The binder covered a mixed surface of helices and loops on the tyrosine recombinase XerD from Lacticaseibacillus casei, where leucine-rich patches lay beside clusters of arginine, lysine and histidine. All structures and outcomes described here were computed, and none was measured.

Target sequence: MHGLIADFIHYLDVERGLARTTQVSYQQDLTTFMAWLSDQKQTTFPEDFGVIQAFLKHQNDTKAPASVSRMISALRKFYRFLLREGAIKSDPMTKIDTPKKAQHLPATLSGTEIDALMAKPDTTKPLGLRDRAIFELMYATGLRVSEVVGLRLDQLHLAMNLLQVTGKGDKERLVPISPQAADWVNRYLQESRPRLIKHQQPKAVFVNFHGHALTRQVIWKNLKAYIASVGIEKDVTPHTLRHSFATRLLENGADLRVVQELLGHSDISTTQIYTHLSNQHLVAVYHKTHPRG

Starting minibinder, 79 residues: MSLHELFSELVMLIEELEDLYDLLRKKERELERVGDKGSPEAREIREQIAMARKAIAQTEREMERVEREIERARERERQ

A model of the two together, with the target as the first chain:
């Protein structure tokens, strides 16, 4: 049981970009659930709604309504994760209504905070120039951390201000990139990457000091260090840039369906009429609505 | 909630919806691999697909609520 909670917290951190305080809150709530299950002689996470209902009744008797609501949200996300991982075959949380009050929202960065973060890496050094290019690319494109890690040289069309990106399920999409971000990636490719790869010929765009592809954990560790160094006290994760990207496009008037397509969410049922959205339309909306585009 | 927070909530819901569609696709592929479509295994996967579709519909309804709140907030700013 402990291992699955740890895997879930890692998933929230890497794949969902939830704030650290939210991750800690969910971990606390799930630990409380696990302790209660142990008292009930349960050795696995139950798929029986009755066990869930008994736990929630117990929590209602001892906790404030807001605390129980957060706990329901934590259990709902955890059980969806368990179903996704194959650890359970049915999700008992589908029988519980969604809480009405908004959940704790992920942090977003202001324009000033984005500018400070971008300027922090020391671009006179190979790793600093790489880190600047990574952050500029992430904010300019909204790419998932996994997509940045997996980005290959043959997917760059920087002269056209475009990337070809492979997303979940091997779905490919064209993603606009600002001329400014493209320039930073080009500078990395010309001035930093050759010094990092030496005699190797990796296909990955971004590499570590030894010339090997980066991991998601390394990008997160580096982002955290730069955030701390600029004095941003928000609980920022690698997905904060992606979330800030999408939020700013919507604020600037981008159509919801265009933002979904730019993020790679191609199968949203309410937006199926846009499944053949032209690349020219996406680029036009991007340039109109992206604050750095 | 502020207008910024409403847009942020909408983005969070969009990402939750993507996770649900990924789950749905994974289960649809699992069902395709089951040789006996009348088997208990196939029935169980179809139940998981139904639950995923219900969660998708619920998330889409929440997105519609947030979109209405955004529109009301924008109308107040125009007046």

The binder's first helix supplied most of the interface. Its early turns lay against target Leu105, His243, Leu250 and Leu256, and its acidic middle faced target Arg16, Lys77, Arg144 and Arg242. The second helix reached target Lys89 and Thr94. Each mutant was built on, and compared with, the best design so far, called the reference.

The binder with p.Val11Arg + p.Glu44Arg was predicted to be a far weaker hit than the reference. Binder Val11 had nestled against target His243, Ala246 and Thr247, and binder Glu44 had paired with target Lys89. The mutant could not be placed reliably. Arginine plausibly crowded the first site and brought charge repulsion to the second.

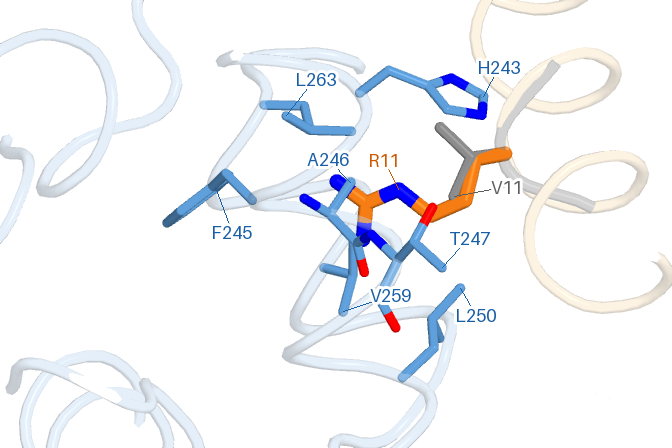
Binder p.Val11Arg overlaid on the earlier pose near target His243, Ala246 and Thr247, with the old side chain gray, the new one orange and target residues blue. Only one of the repeated predictions is pictured each time, with dashes for its possible hydrogen bonds; some don't hold up in repeat predictions, and the text doesn't count them.

The bottom line on p.Phe7Tyr + p.Tyr21Gln was essentially unaffected predicted binding. Binder Tyr7 retained the aromatic ring and its contacts with target Leu250 and Glu251. Binder position 21 traded contact with target Asp267 for a hydrogen bond to target His265. Neither mutation was kept.

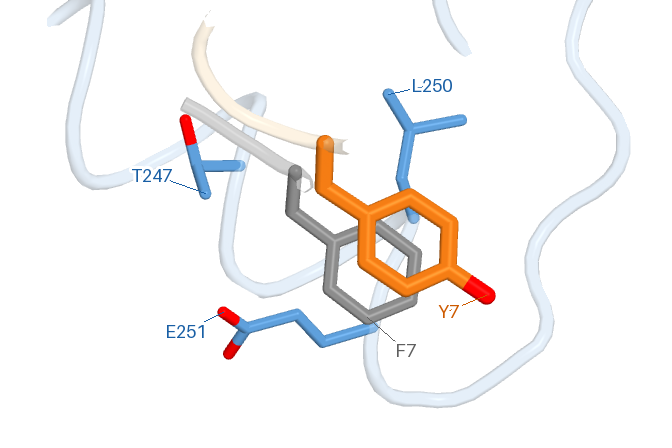
Binder p.Phe7Tyr beside target Thr247, Leu250 and Glu251.

When p.Glu15Ala + p.Glu16Leu was evaluated, the mutant was expected to bind more weakly than the reference. Binder Glu15 and Glu16 had formed salt bridges with target Arg242 and Lys77, respectively. No dependable pose emerged, but nonpolar side chains cannot make such pairs, which was a likely source of the loss.

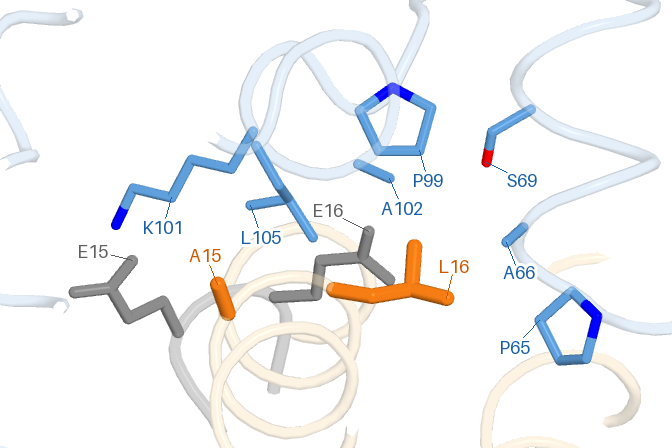
Binder p.Glu15Ala + p.Glu16Leu with target Ser69, Pro99, Lys101 and Leu105.

The pair p.Asp22Tyr + p.Gln48Glu rendered the binder neither more nor less potent in predicted binding, and was not retained. Binder Tyr22 still touched target Lys168, without the former salt bridge. Binder residue 48 left target Leu83 and Lys89 and only grazed target Tyr26 and Ser73. The contacts did not explain why these losses were tolerated.

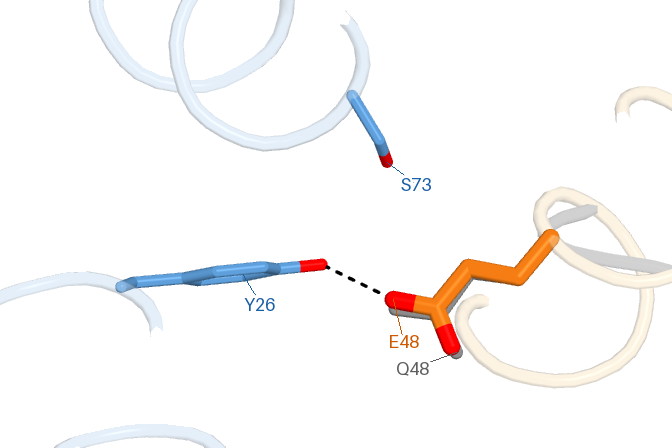
Binder p.Gln48Glu near target Tyr26 and Ser73, with the old binder overlaid on the new pose.

Applied to the reference, p.Ser8His + p.Tyr21Lys yielded a looser predicted binder. Binder Ser8 had hydrogen-bonded to target His243, and binder Tyr21 had rested on target Asp267. A histidine ring may have been too large for the serine's place, although the mutant's position was too uncertain to show this.

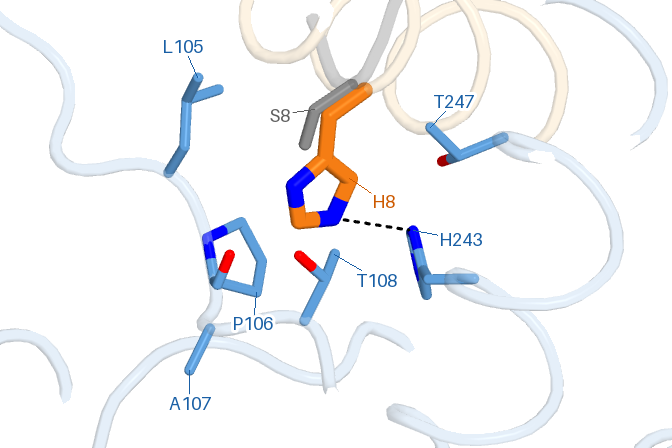
Binder p.Ser8His among target Leu105, Pro106, His243 and Thr247.

The binder with p.Ser8Asp + p.Glu18Lys was computed to be a weaker hit than the reference. Again no reliable pose was found. A charge replaced the binder hydroxyl beside target His243, while binder residue 18, formerly paired with target Arg144 and Arg242, became positive like them. Either change could have been responsible.

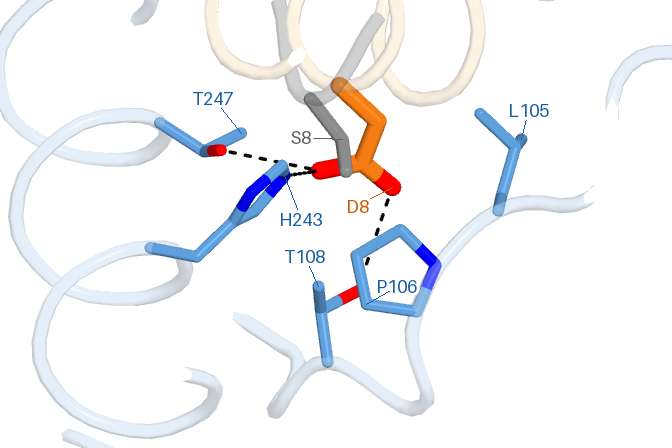
Binder p.Ser8Asp among target Pro106, Thr108 and His243.

For p.Glu5Met + p.Met63Phe, the bottom line was poorer predicted binding. Binder Glu5 had leaned on target Leu105, while binder Met63 had only brushed target Leu256 and Gln260. With no trustworthy placement of the mutant, these modest contacts left the cause unclear.

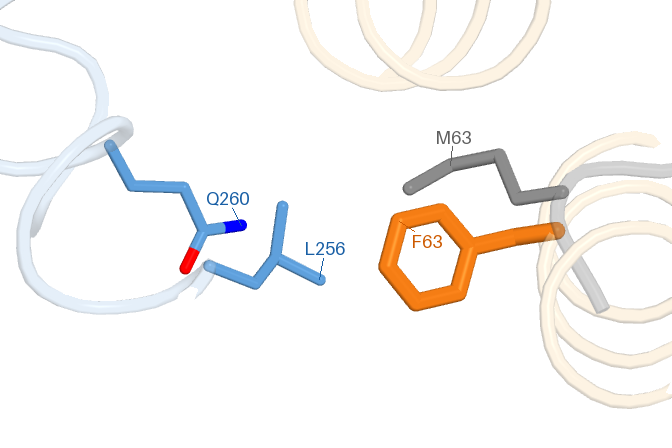
Binder p.Met63Phe beside target Leu256 and Gln260.

On evaluation, p.Phe7Tyr + p.Asp19Glu was predicted to bind more strongly than the reference. Binder Tyr7 stayed against target Leu250 and Glu251. Binder Glu19 kept the aspartate's salt bridge to target Arg16, packed against that residue and also reached target Lys77. Elsewhere, binder Glu15 gained a hydrogen bond to target His239. Since Tyr7 had appeared in a neutral pair, glutamate's extra reach was the likelier explanation, though it was not tested alone. This mutant became the reference.

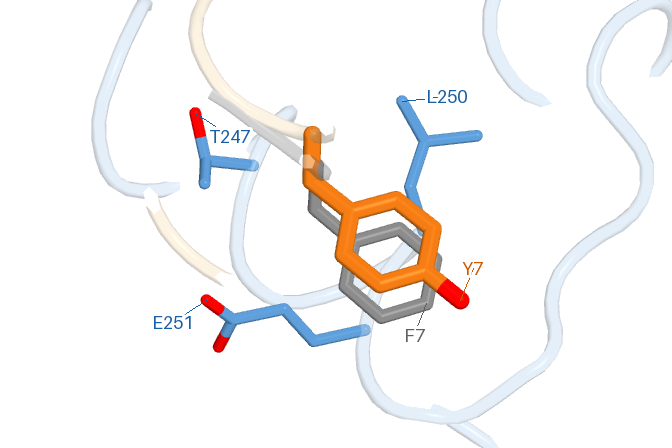
Binder p.Phe7Tyr with target Thr247, Leu250 and Glu251.

Introducing p.Met51Gln + p.Ala55Ile left predicted binding potency about the same. Binder Met51 had touched target Ser90 and Asp91, whereas glutamine touched target Leu83 and Ser90 and hydrogen-bonded to the Asp91 backbone. Binder Ile55 reached target Asp91 and Thr94, where alanine had made little target contact. Losses elsewhere, including binder Glu44's salt bridge to target Lys89, may have offset these gains. The reference was unchanged.

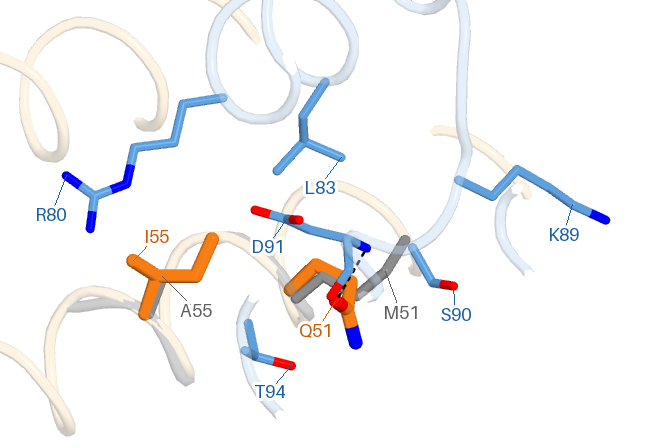
Binder p.Met51Gln + p.Ala55Ile near target Leu83, Ser90, Asp91 and Thr94.

Applying p.Gln48Ile + p.Lys54Leu yielded a binder modelled as looser. Binder Ile48 touched target Leu83 as glutamine had, while binder Leu54 lost the lysine's faint contact with target Thr94. Binder Lys26 also ended up with its positive charge near target Arg84, so the penalty may have been partly indirect.

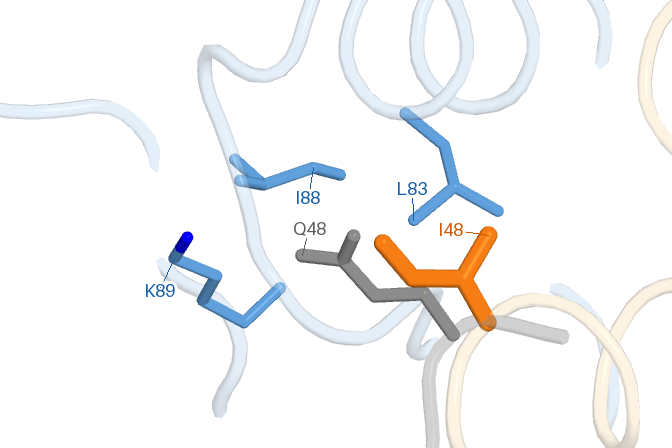
Binder p.Gln48Ile beside target Leu83, Ile88 and Lys89.

The binder with p.Glu44Asp + p.Gln48Ile was a weaker predicted hit than the reference. The shorter binder Asp44 still touched target Lys89 but lost the salt bridge, and binder Ile48 lay against target Leu83 and Lys89. Both Ile48 mutants had now fallen behind, suggesting that a branched, nonpolar residue suited this loop poorly.

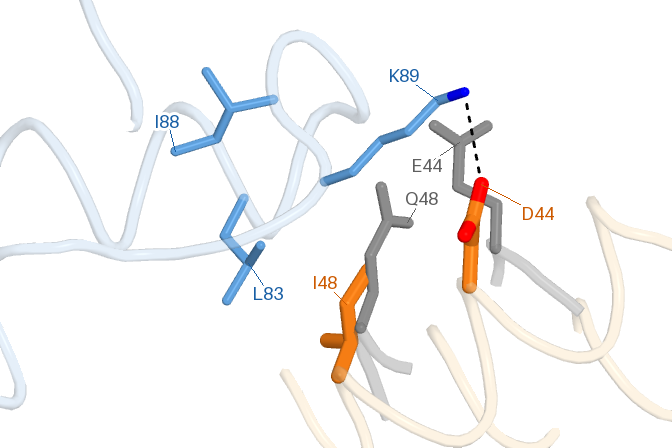
Binder p.Glu44Asp + p.Gln48Ile with target Leu83, Ile88 and Lys89.

The verdict on p.Glu15Thr + p.Glu18His was poorer computed binding. Binder residue 15 lost its hydrogen bond to target His239 and merely skimmed target Leu263. Binder residue 18 gave up salt bridges to target Arg144 and Lys168 and a hydrogen bond to target His265, settling against target Gly264. Two acids had gone at once, so their contributions could not be separated.

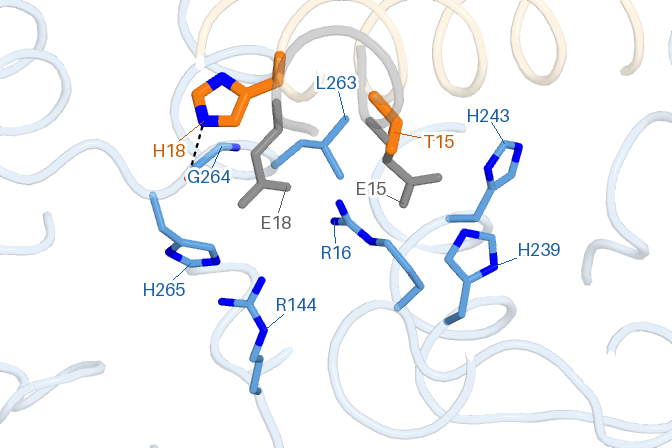
Binder p.Glu15Thr + p.Glu18His near target Arg144, His239, Gly264 and His265.

Once evaluated, p.Glu9Tyr + p.Ile14Gln was expected to bind more weakly than the reference. Binder Tyr9 made fuller contact with target Leu105 than glutamate had. Binder Gln14 stayed against target Gln260 and His265 but lost the isoleucine's contact with target Leu256. Putting a polar amide at this hydrophobic patch probably cost more than the tyrosine returned.

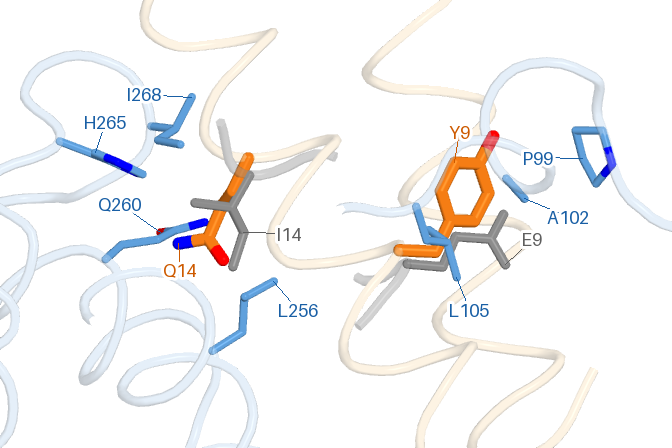
Binder p.Glu9Tyr + p.Ile14Gln with target Leu105, Leu256, Gln260 and His265.

The combination p.Glu16Ile + p.Glu44Gln rendered the binder far less potent in predicted binding. In the reference, binder Glu16 had paired with target Arg80, and binder Glu44 with target Lys89. Neither replacement held a consistent contact, the binder shifted, and its Glu19 lost both salt bridges. The acids seemed to have helped keep the helices aligned on this basic surface.

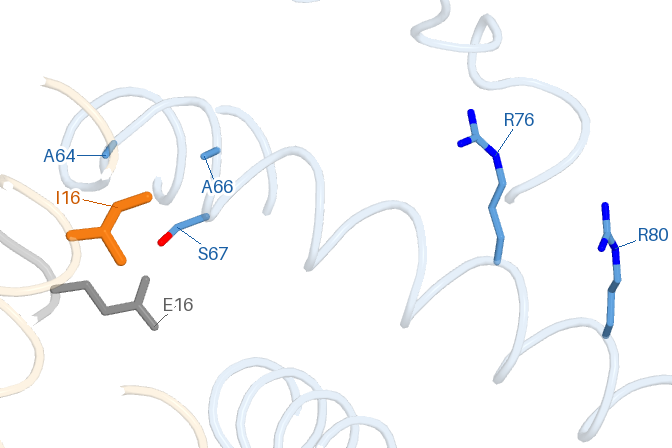
Binder p.Glu16Ile near target Ala66, Arg76 and Arg80.

Applied to the reference, p.Glu18Gly + p.Ala55Ile yielded a far tighter predicted binder, and both mutations were carried forward. Binder Gly18 gave up the salt bridges to target Arg144 and Lys168 and scarcely reached target His265, while binder Ile55 again met target Asp91 and Thr94. Binder Glu15 switched its hydrogen bond from target His239 to His265, and binder Asp22 packed against target Lys168.

Glycine usually destabilizes a helix, and the contacts did not fully explain so large a gain. Removing the side chain may have let its neighbours settle better, which the bulky lysine and histidine tried there would not have allowed. Ile55 had earlier belonged to a neutral pair, hinting at a role for Gly18, but neither mutation was isolated.

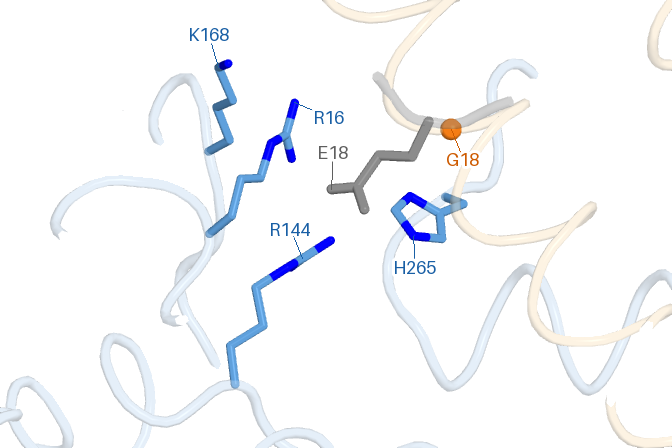
Binder p.Glu18Gly among target Arg16, Arg144, Lys168 and His265.

The binder with p.Glu15Ser + p.Glu67Val was predicted to be a far weaker hit than this new reference. Binder Ser15 lost the salt bridge to target Arg242, leaving a backbone hydrogen bond with target His265. Binder Val67 found target Leu277, but binder Leu10 and Ile14 came away from target Leu256. Every mutant lacking Glu15 had fared worse, which argued for a long acid there, although each carried a second mutation.

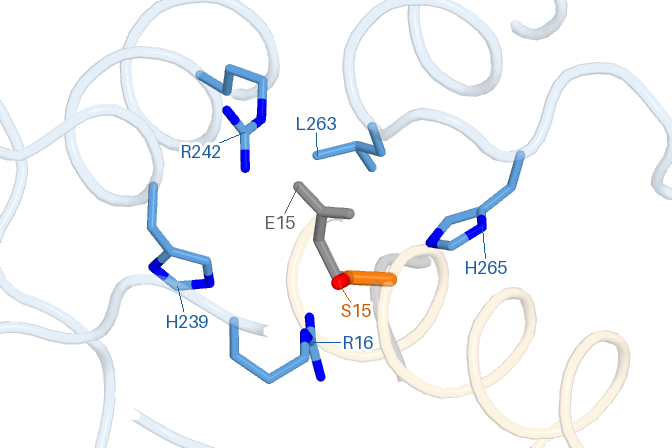
Binder p.Glu15Ser near target His239, Arg242 and His265.

The bottom line on p.Met12Glu + p.Leu23His was about the same predicted binding, so the reference stood. Binder Met12 had lain against target Gln103 and Leu105. Glutamate instead paired with target Arg16 and hydrogen-bonded to target His239 and His243. Binder His23 kept contact with target Arg84 but lost target Leu83. New polar bonds apparently balanced the lost hydrophobic packing.

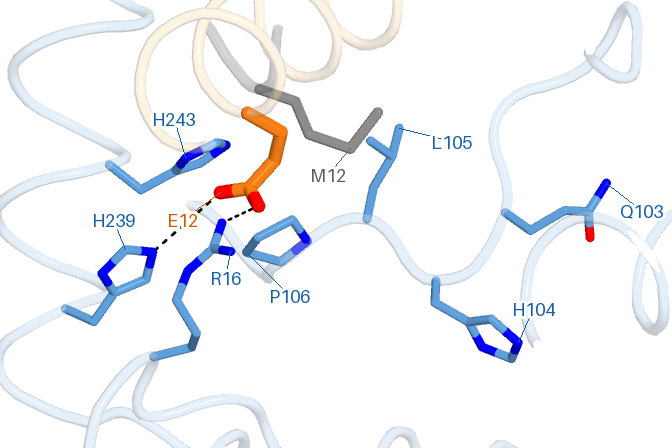
Binder p.Met12Glu among target Arg16, Leu105, His239 and His243.

The best design overall carried p.Phe7Tyr + p.Glu18Gly + p.Asp19Glu + p.Ala55Ile. It had a confidently modelled interface and was predicted to bind far better than the starting design.

Final sequence: MSLHELYSELVMLIEELGELYDLLRKKERELERVGDKGSPEAREIREQIAMARKIIAQTEREMERVEREIERARERERQ

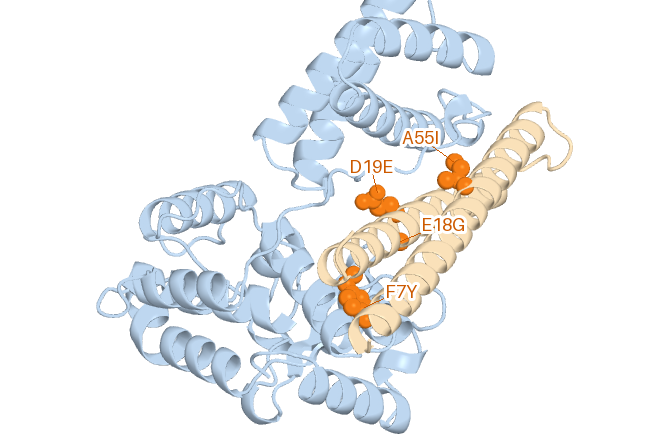
The whole final complex, with the target pale blue, the binder pale orange and side chains that differ from the start as orange spheres.

Taken together, the predictions favored a first helix with a closely fitted, mostly hydrophobic beginning. That meant an aromatic ring at binder position 7 against target Leu250, small Ser8 and compact Val11 against target His243, and nonpolar Leu10 and Ile14 against target Leu256. Farther along, they favored glutamates at binder positions 15, 16 and 19, facing target Arg242, Arg80 and Arg16, with glycine at position 18. On the second helix, the preferred design placed Glu44 and polar Gln48 beside target Lys89, and Ile55 against target Asp91 and Thr94. Binder positions 12, 22, 23 and 51 tolerated the replacements tried.

Because all mutations came in pairs, these preferences remained inferences. The predictions argued against bulk or charge at binder positions 8 and 11, a polar residue at 14, isoleucine at 48, and replacing the glutamates at 15, 16 or 44. They favored well-placed acids over the greatest possible number of salt bridges.